# Designing an antibody Fv against 50S ribosomal protein L29

Target, 50S ribosomal protein L29 from Flavobacteriaceae: MKIADLSIADCKSAIDFIEELKNNRLELLKTQDLDSNKDDTIKSLHELQYNIRNSLFKRLMKMRTKLE

Starting Fv, with its heavy chain (HC) and light chain (LC) each numbered sequentially: VH: EVQLVESGAEVKKPGASVKVSCKASGYTFTDYLIHWVRQAPGQRLEWMGWIFIRENWTKYSQKFQDRVTITRDTSASTAYMELSSLRSEDTAIYYCARLGFSLYSDDFGDLADGEDYWGQGTLVTVSS VL: QSALTQPASVSGSPGQSITISCTGTSSDVENLEDVSWFQQHPGKAPKLMLYDVSKRPSGVSSRFSGSKSGNTASLTISGLQAEDEADYYCSSETTSNRLVFGGGTKLTVL

In silico complex, binder last:
């Protein structure tokens, strides 16, 4: 499943879910006294969320241009 | 309005490190990436890396990843780039730049229109 | 080598149109949907002229336009003026979310 196949609503839901996963992972790392900046799971979640936000942004910009 | 002000020129010897600062003002500092781009005299632009301020999340050029560290201080609205093990070929102007759009804007009203903001450039001279 | 290839120089006369190309040479930059173009005058920081292939920032002259075909993006400057003499760089984000600049093109206005 590609990011481009997600609806705008699904993109927003995915961003929120990824934020929840990041928060849960950060709490786990804190209990293990580990540096989140070196954690591969946090890095992967950052990348996935970044790419979904970019896709959402481009769709919203296209919608704004049409309404102008 | 939006400004990025860099620290002053530096003269360094080979093997030393340099840390350039980039103080941002006029916008929500935590919502954007800050890029670091350098340019040796008469040469092309080279991207060194970026930091997403809110997440303290960095990406580095493969060329520089072993020697560059990008950090920030959100209370001072300042990003930093440190380059270690300096060589003469590191002599260049180092720019910080806000390129691209806010990653945390919630609506159309906050979406940027493709504006870029650059620091004035910091000349770092590495001489033996 | 850069993953984005530009001609080293182009030239034109006042009033003419010129085009600068930017070709992706690596699978890392195949998309080219996000290509930006920067103008840089000597001693100055770069300035964004186009983003997302063809969109102009506020304040950039309509003489600057952009397009792409396949893995080549193009910047076209119409009604060439003396102040357009500068270096021009394309950029794109790789599949690993890293930025790449082309090698730059020196535009001379004769």

Every structure and outcome here is a computed prediction, with no measurement of binding behind it.

## CDR-H2 and CDR-H3, at opposite ends of the site

Problem: What does HC E55D do, shortening an acidic side chain in CDR-H2?

Solution: The design ranks better and becomes the template. Like the glutamate before it, HC Asp55 forms a salt bridge with the target's Lys22, rests against His46 and sits near the like-charged Glu19. The difference appears next door, where HC Arg54 gains a salt bridge to Glu19. The shorter acid may leave more room for that pairing.

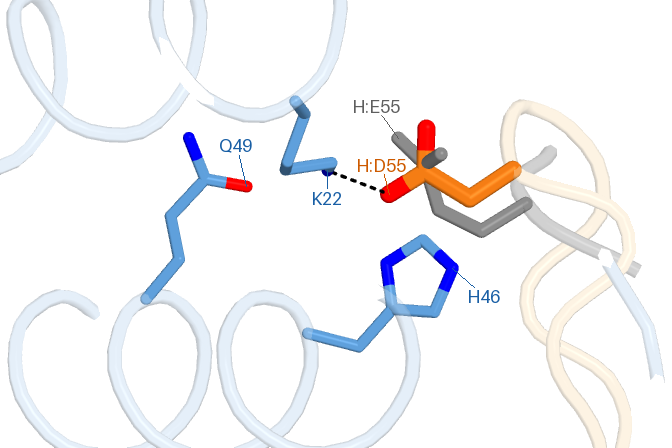
HC E55D near the target's Lys22, His46 and Gln49, with the old side chain in gray, the new one in orange and target residues in blue. Dashes in these pictures mark polar contacts in a single prediction; the text goes by what most predictions agree on, which may be fewer bonds.

Problem: How does CDR-H3 respond to HC L111I + D113E?

Solution: The design scores about level with the template, which stays. HC Leu111 lies against the target's Phe57, Leu60 and Met61, and its backbone hydrogen-bonds to Arg64. Isoleucine keeps only the Phe57 contact. Meanwhile HC Glu113 preserves the aspartate's salt bridge to Arg64 and also reaches Met61, so gains and losses may offset each other.

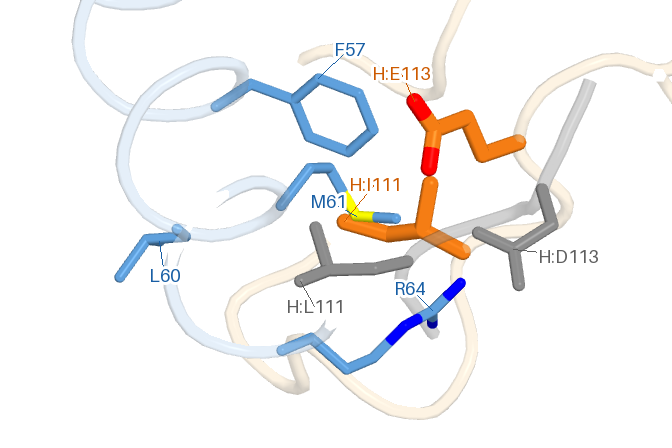
HC L111I + D113E with the target's Phe57, Leu60, Met61 and Arg64.

Problem: What comes of a larger aromatic ring in CDR-H3, through HC F108W?

Solution: The ranking hardly moves, and the template is unchanged. Tryptophan leans on the target's Leu60 just as phenylalanine does, and HC Leu103 picks up a contact with Arg53. The larger ring fits but finds no new partner here.

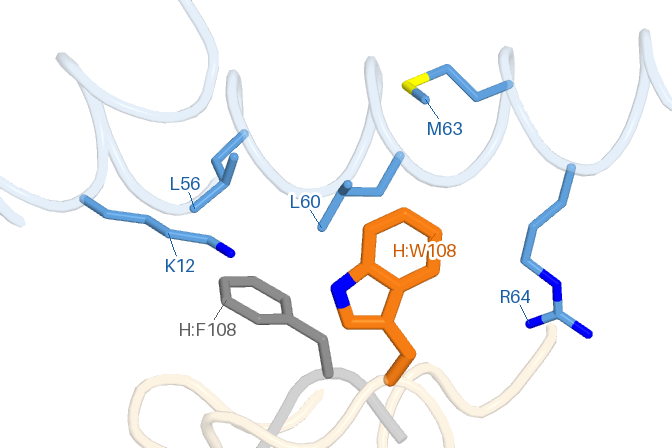
HC F108W with the target's Lys12, Leu56, Leu60, Met63 and Arg64.

Problem: What happens with HC F52L + F108W, which pairs that tryptophan with a change in CDR-H2?

Solution: This design scores above the template, and both changes carry forward. HC Trp108 now touches the target's Leu67 as well as Leu60, while HC Arg54 loses its salt bridge to Glu19. Neither phenylalanine nor leucine at HC 52 makes a steady target contact. Since F108W alone is neutral on the same template, F52L appears to matter, by itself or together with the tryptophan. The contacts do not show how.

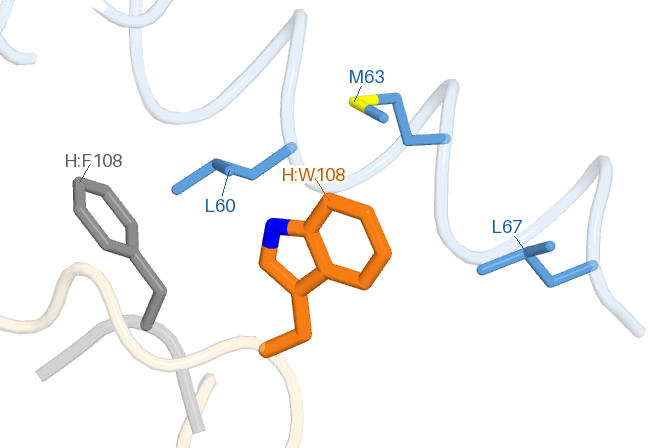
HC F108W with the target's Leu60, Met63 and Leu67, the old binder overlaid on the new pose.

## CDR-H2 around the target's His46

Problem: What is the effect of HC W57S, which puts a small polar residue in place of a CDR-H2 aromatic?

Solution: The design ranks far worse and is dropped. In the template, HC Trp57 spreads across the target's His46, Glu47 and Tyr50. With serine, the complex cannot be placed reliably, so there are no new contacts to interpret. A likely reason is that serine is too small to cover this stretch of helix.

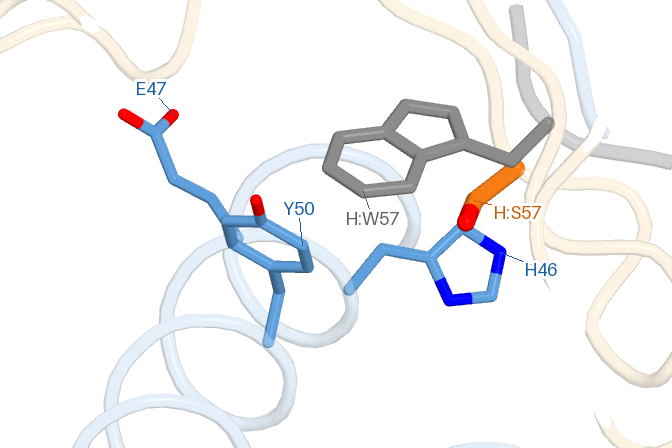
HC W57S with the target's His46, Glu47 and Tyr50.

Problem: How does HC D55Y + D113Y fare, with tyrosine replacing an aspartate in both CDR-H2 and CDR-H3?

Solution: It scores far below the template, and neither change is kept. HC Tyr55 still meets the target's His46 and hydrogen-bonds to Glu19, but the salt bridge to Lys22 is gone. HC Tyr113 trades the Arg64 salt bridge for contact with Met61, and HC Trp108 slips off Leu67. Neutral rings seem poor substitutes for acids facing these basic residues, though the cost cannot be divided between the two changes.

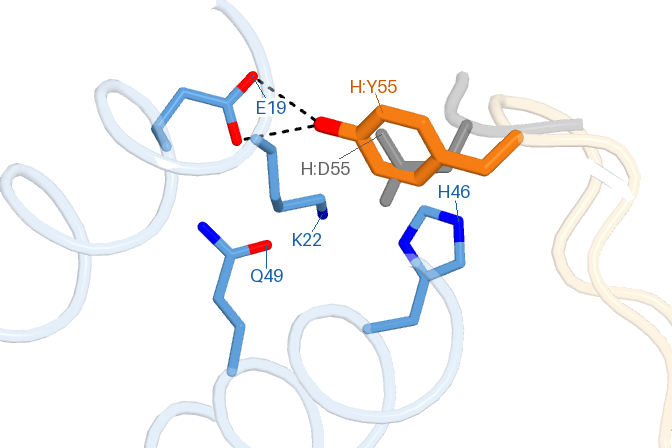
HC D55Y with the target's Glu19, Lys22, His46 and Gln49.

Problem: What about a different aromatic at HC 57, through W57Y?

Solution: The design ranks about the same, so the template keeps its tryptophan. Tyrosine holds on to the target's His46 and Glu47 and exchanges Tyr50 for Lys43. Set beside the serine result, this suggests that the position needs a broad ring and that either of these will serve.

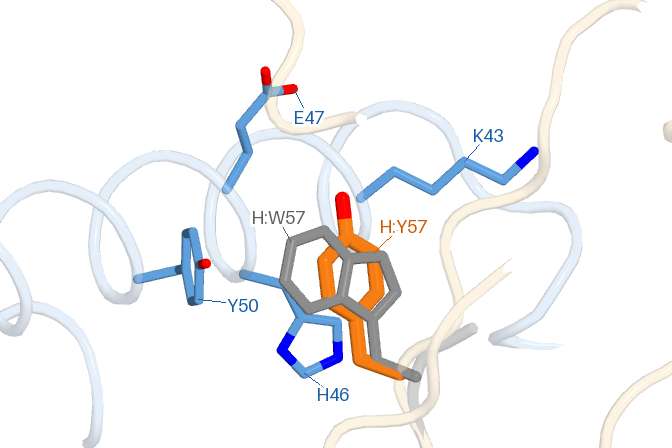
HC W57Y with the target's Lys43, His46, Glu47 and Tyr50.

## CDR-H3 along the target's Phe57

Problem: What follows from HC S102G, which removes a side chain within CDR-H3?

Solution: The design ranks better and takes over as the template. HC Ser102 has no lasting target contact, and glycine only grazes the target's Phe57. Its neighbors gain more: HC Phe101 reaches Lys58 and Met61, and HC Leu103 reaches Phe57. This comes at the price of HC Leu33 leaving Tyr50 and HC Trp108 leaving Leu67. Glycine permits backbone angles that serine disfavors, which may let the loop settle more closely on the helix.

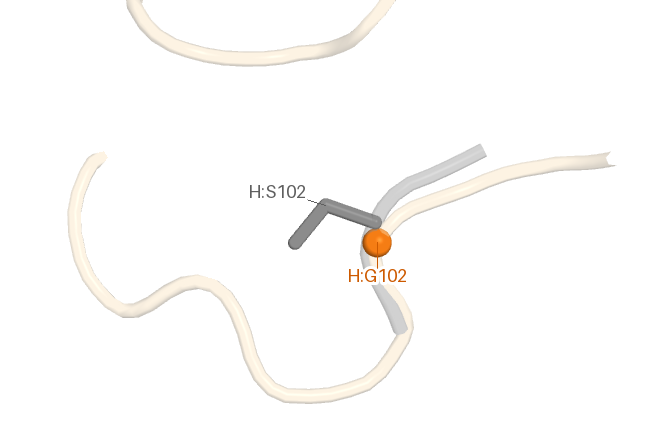
HC S102G, with no target residue near enough to be drawn.

Problem: How does an acid do at the adjacent position, with HC F101D?

Solution: The design scores below the template and is set aside. HC Phe101 covers the target's Phe57, Lys58 and Met61, whereas aspartate touches only Phe57 and forms no salt bridge with Lys58. HC Tyr104 also loses its hydrogen bonds to Lys22 and Gln49, and HC Arg54 comes near the like-charged Arg53. HC Lys59 gains a salt bridge to Glu47 and HC Asp113 meets Phe57, apparently without making up the loss. The patch seems to favor a nonpolar surface, even beside a lysine.

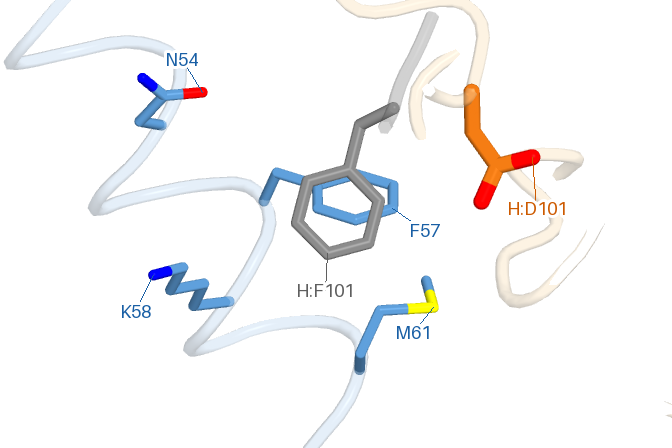
HC F101D with the target's Asn54, Phe57, Lys58 and Met61.

Problem: Where does HC W108I rank, with a branched aliphatic residue replacing the CDR-H3 tryptophan?

Solution: It ranks about even with the template, which stays in place. HC Trp108 at this stage touches the target's Lys12, Leu56, Phe57 and Leu60. Isoleucine retains only Leu60 but adds a backbone hydrogen bond to Arg64, while HC Lys59 gains a salt bridge to Glu47. Phenylalanine, tryptophan and isoleucine all reach Leu60, so that hydrophobic contact may count for more than size.

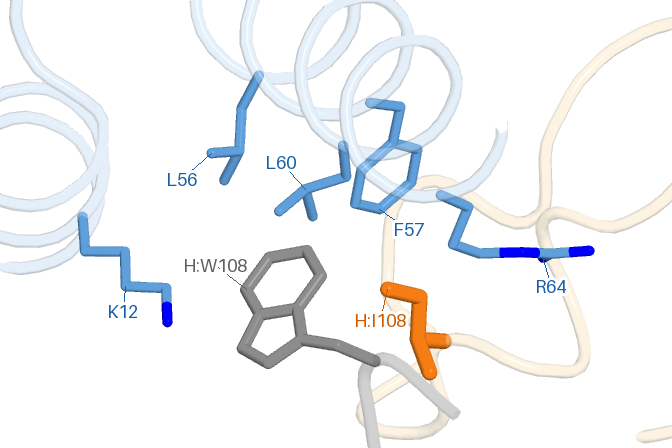
HC W108I with the target's Lys12, Leu56, Phe57, Leu60 and Arg64.

## The surroundings of the target's Arg53 and Arg64

Problem: What results from HC W57Y + Y104F, which alters an aromatic in both CDR-H2 and CDR-H3?

Solution: The design scores above the template and replaces it. HC Tyr57 again shifts from the target's Tyr50 toward Lys43, keeps His46 and Glu47, and now hydrogen-bonds to Glu47. HC Phe104 stays against Arg53 but, lacking a hydroxyl, gives up the hydrogen bonds to Lys22 and Gln49.

Around them, HC Leu33 and HC Leu52 close onto Tyr50, HC Arg54 regains its salt bridge to Glu19, and HC Asp55 moves away from that acid. This wider rearrangement plausibly explains the gain. W57Y alone is neutral on an earlier template and Y104F is not tried alone, so the credit belongs to the pair.

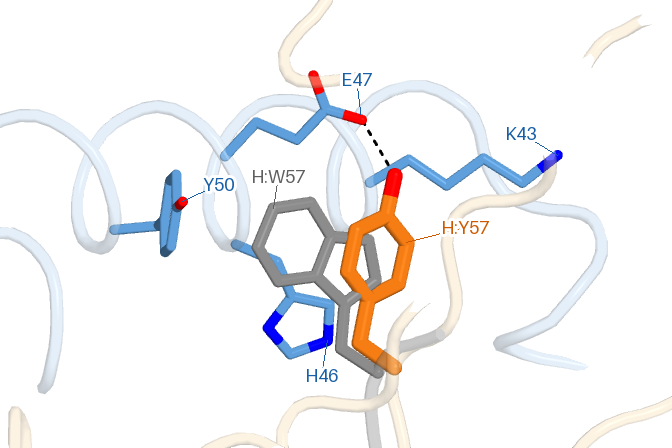
HC W57Y with the target's Lys43, His46, Glu47 and Tyr50.

Problem: How does HC A112M + D113R turn out, combining added bulk with a charge reversal in CDR-H3?

Solution: It ranks worse, and the template stands. HC Ala112 only brushes the target's Met61 and Arg64, while methionine sits against Leu60 and Met61. However, HC Arg113 finds no steady partner where aspartate forms a salt bridge with Arg64. HC Leu111 loses Met61 and its backbone hydrogen bond to Arg64, and HC Lys59 no longer lies against Glu47. Charge repulsion from Arg64 could be responsible, as could crowding by the methionine.

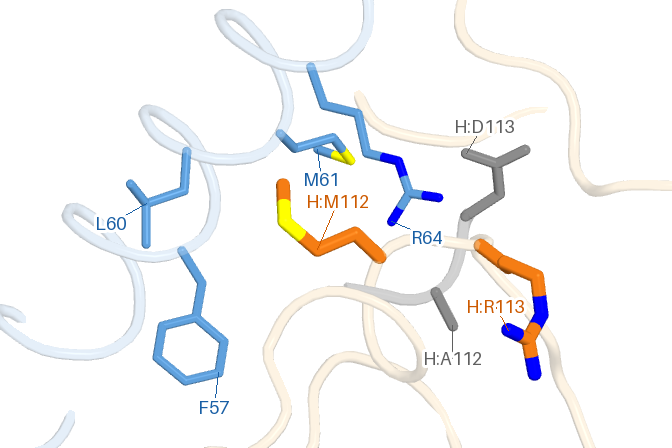
HC A112M + D113R with the target's Phe57, Leu60, Met61 and Arg64.

Problem: What does HC R54G do, taking a basic side chain out of CDR-H2?

Solution: The design falls far below the template and is not kept. HC Arg54 forms a salt bridge with the target's Glu19, although it also sits near the like-charged Lys22 and Arg53. Glycine makes no steady contact. HC Leu33 and HC Leu52 also come off Tyr50, and HC Tyr57 leaves Lys43. The arginine appears to be worth more than any repulsion it brings.

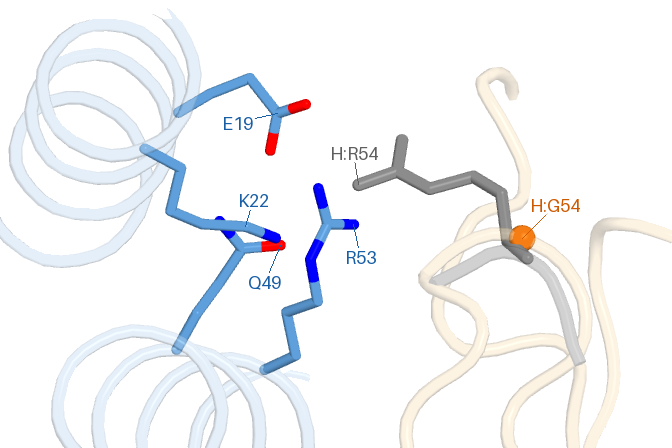
HC R54G with the target's Glu19, Lys22, Gln49 and Arg53.

Problem: And what of a small polar residue there, with HC R54S?

Solution: This design also ranks far worse, so arginine stays. Serine has no steady hold on the target, and the Glu19 salt bridge disappears. HC Asp55 ends up near the like-charged Glu19 again, and LC Asn97 loses its hydrogen bond to Glu47. Because serine fares as poorly as glycine, the missing length and positive charge are a likelier cause than backbone flexibility.

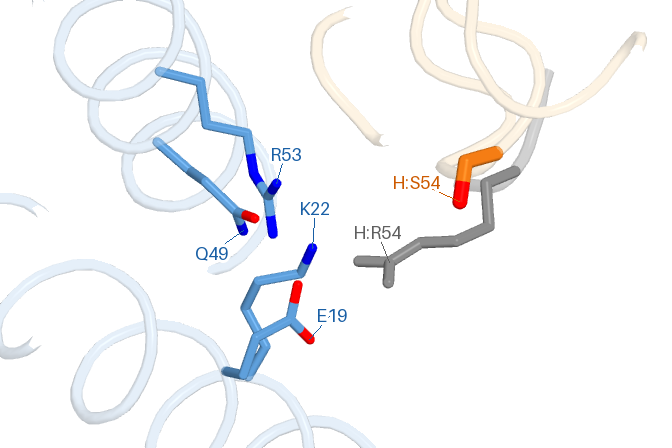
HC R54S with the target's Glu19, Lys22, Gln49 and Arg53.

Problem: How does HC L103N compare, placing a polar side chain of similar size in CDR-H3?

Solution: It scores far below the template and is discarded. HC Leu103 nestles among the target's Tyr50, Arg53, Asn54 and Phe57, with a backbone hydrogen bond to Arg53. Asparagine keeps only Phe57. The disruption reaches CDR-H2, where HC Leu52 leaves Tyr50, HC Tyr57 loses Lys43 and its hydrogen bond to Glu47, and HC Asp55 nears Glu19. Leucine probably acts as a central nonpolar anchor that an amide cannot replace.

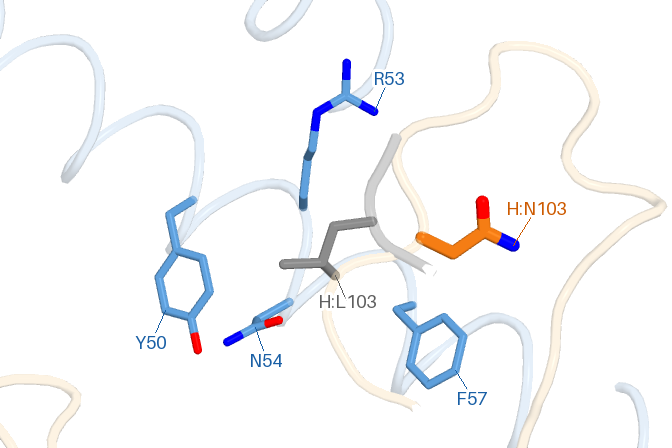
HC L103N with the target's Tyr50, Arg53, Asn54 and Phe57.

## The whole interface

The best design carries HC F52L + E55D + W57Y + S102G + Y104F + F108W, with the LC unchanged. It ranks far better than the starting Fv, and its interface is predicted with confidence.

Its sequence: VH: EVQLVESGAEVKKPGASVKVSCKASGYTFTDYLIHWVRQAPGQRLEWMGWILIRDNYTKYSQKFQDRVTITRDTSASTAYMELSSLRSEDTAIYYCARLGFGLFSDDWGDLADGEDYWGQGTLVTVSS VL: QSALTQPASVSGSPGQSITISCTGTSSDVENLEDVSWFQQHPGKAPKLMLYDVSKRPSGVSSRFSGSKSGNTASLTISGLQAEDEADYYCSSETTSNRLVFGGGTKLTVL

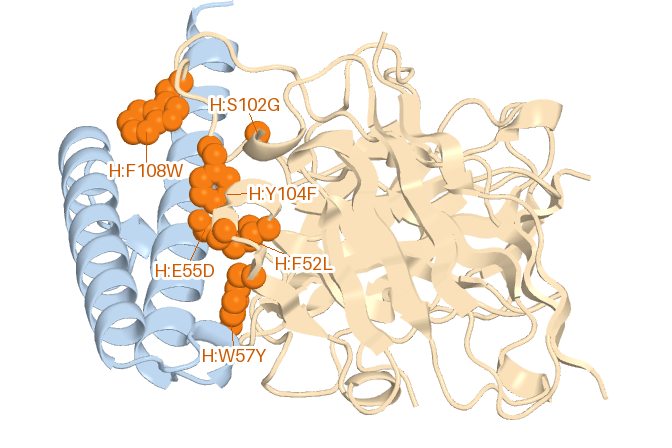
The whole final complex, with the target in pale blue, the binder in pale orange and the side chains that differ from the start as orange spheres.

## What this target wants from a binder

The predictions favor nonpolar cover along the target's helical face from Tyr50 to Met61. HC Leu103 sits at the center, and HC Phe101 covers Phe57, Lys58 and Met61, with glycine preferred over serine between them. HC 108 accepts several hydrophobic side chains against Leu60, with HC Leu111 alongside. HC 57 calls for an aromatic ring over His46 and Glu47, and its tyrosine does well when paired with HC Phe104 against Arg53.

Around that core, the predictions favor matched charges: HC Arg54 for the target's Glu19, HC Asp55 for Lys22, and an acid at HC 113 for Arg64. Other contacts are modelled but not tested by a change. HC Lys59 pairs with Glu47 and LC Asp52 with Lys58, while HC Leu33, HC Trp50, LC Glu93 and LC Asn97 surround Tyr50.

The predictions argue against small residues at HC 54 or HC 57, aspartate at HC 101 and asparagine at HC 103. Designs that give up the acid at HC 113 also rank worse, though each carries a second change that may share the blame.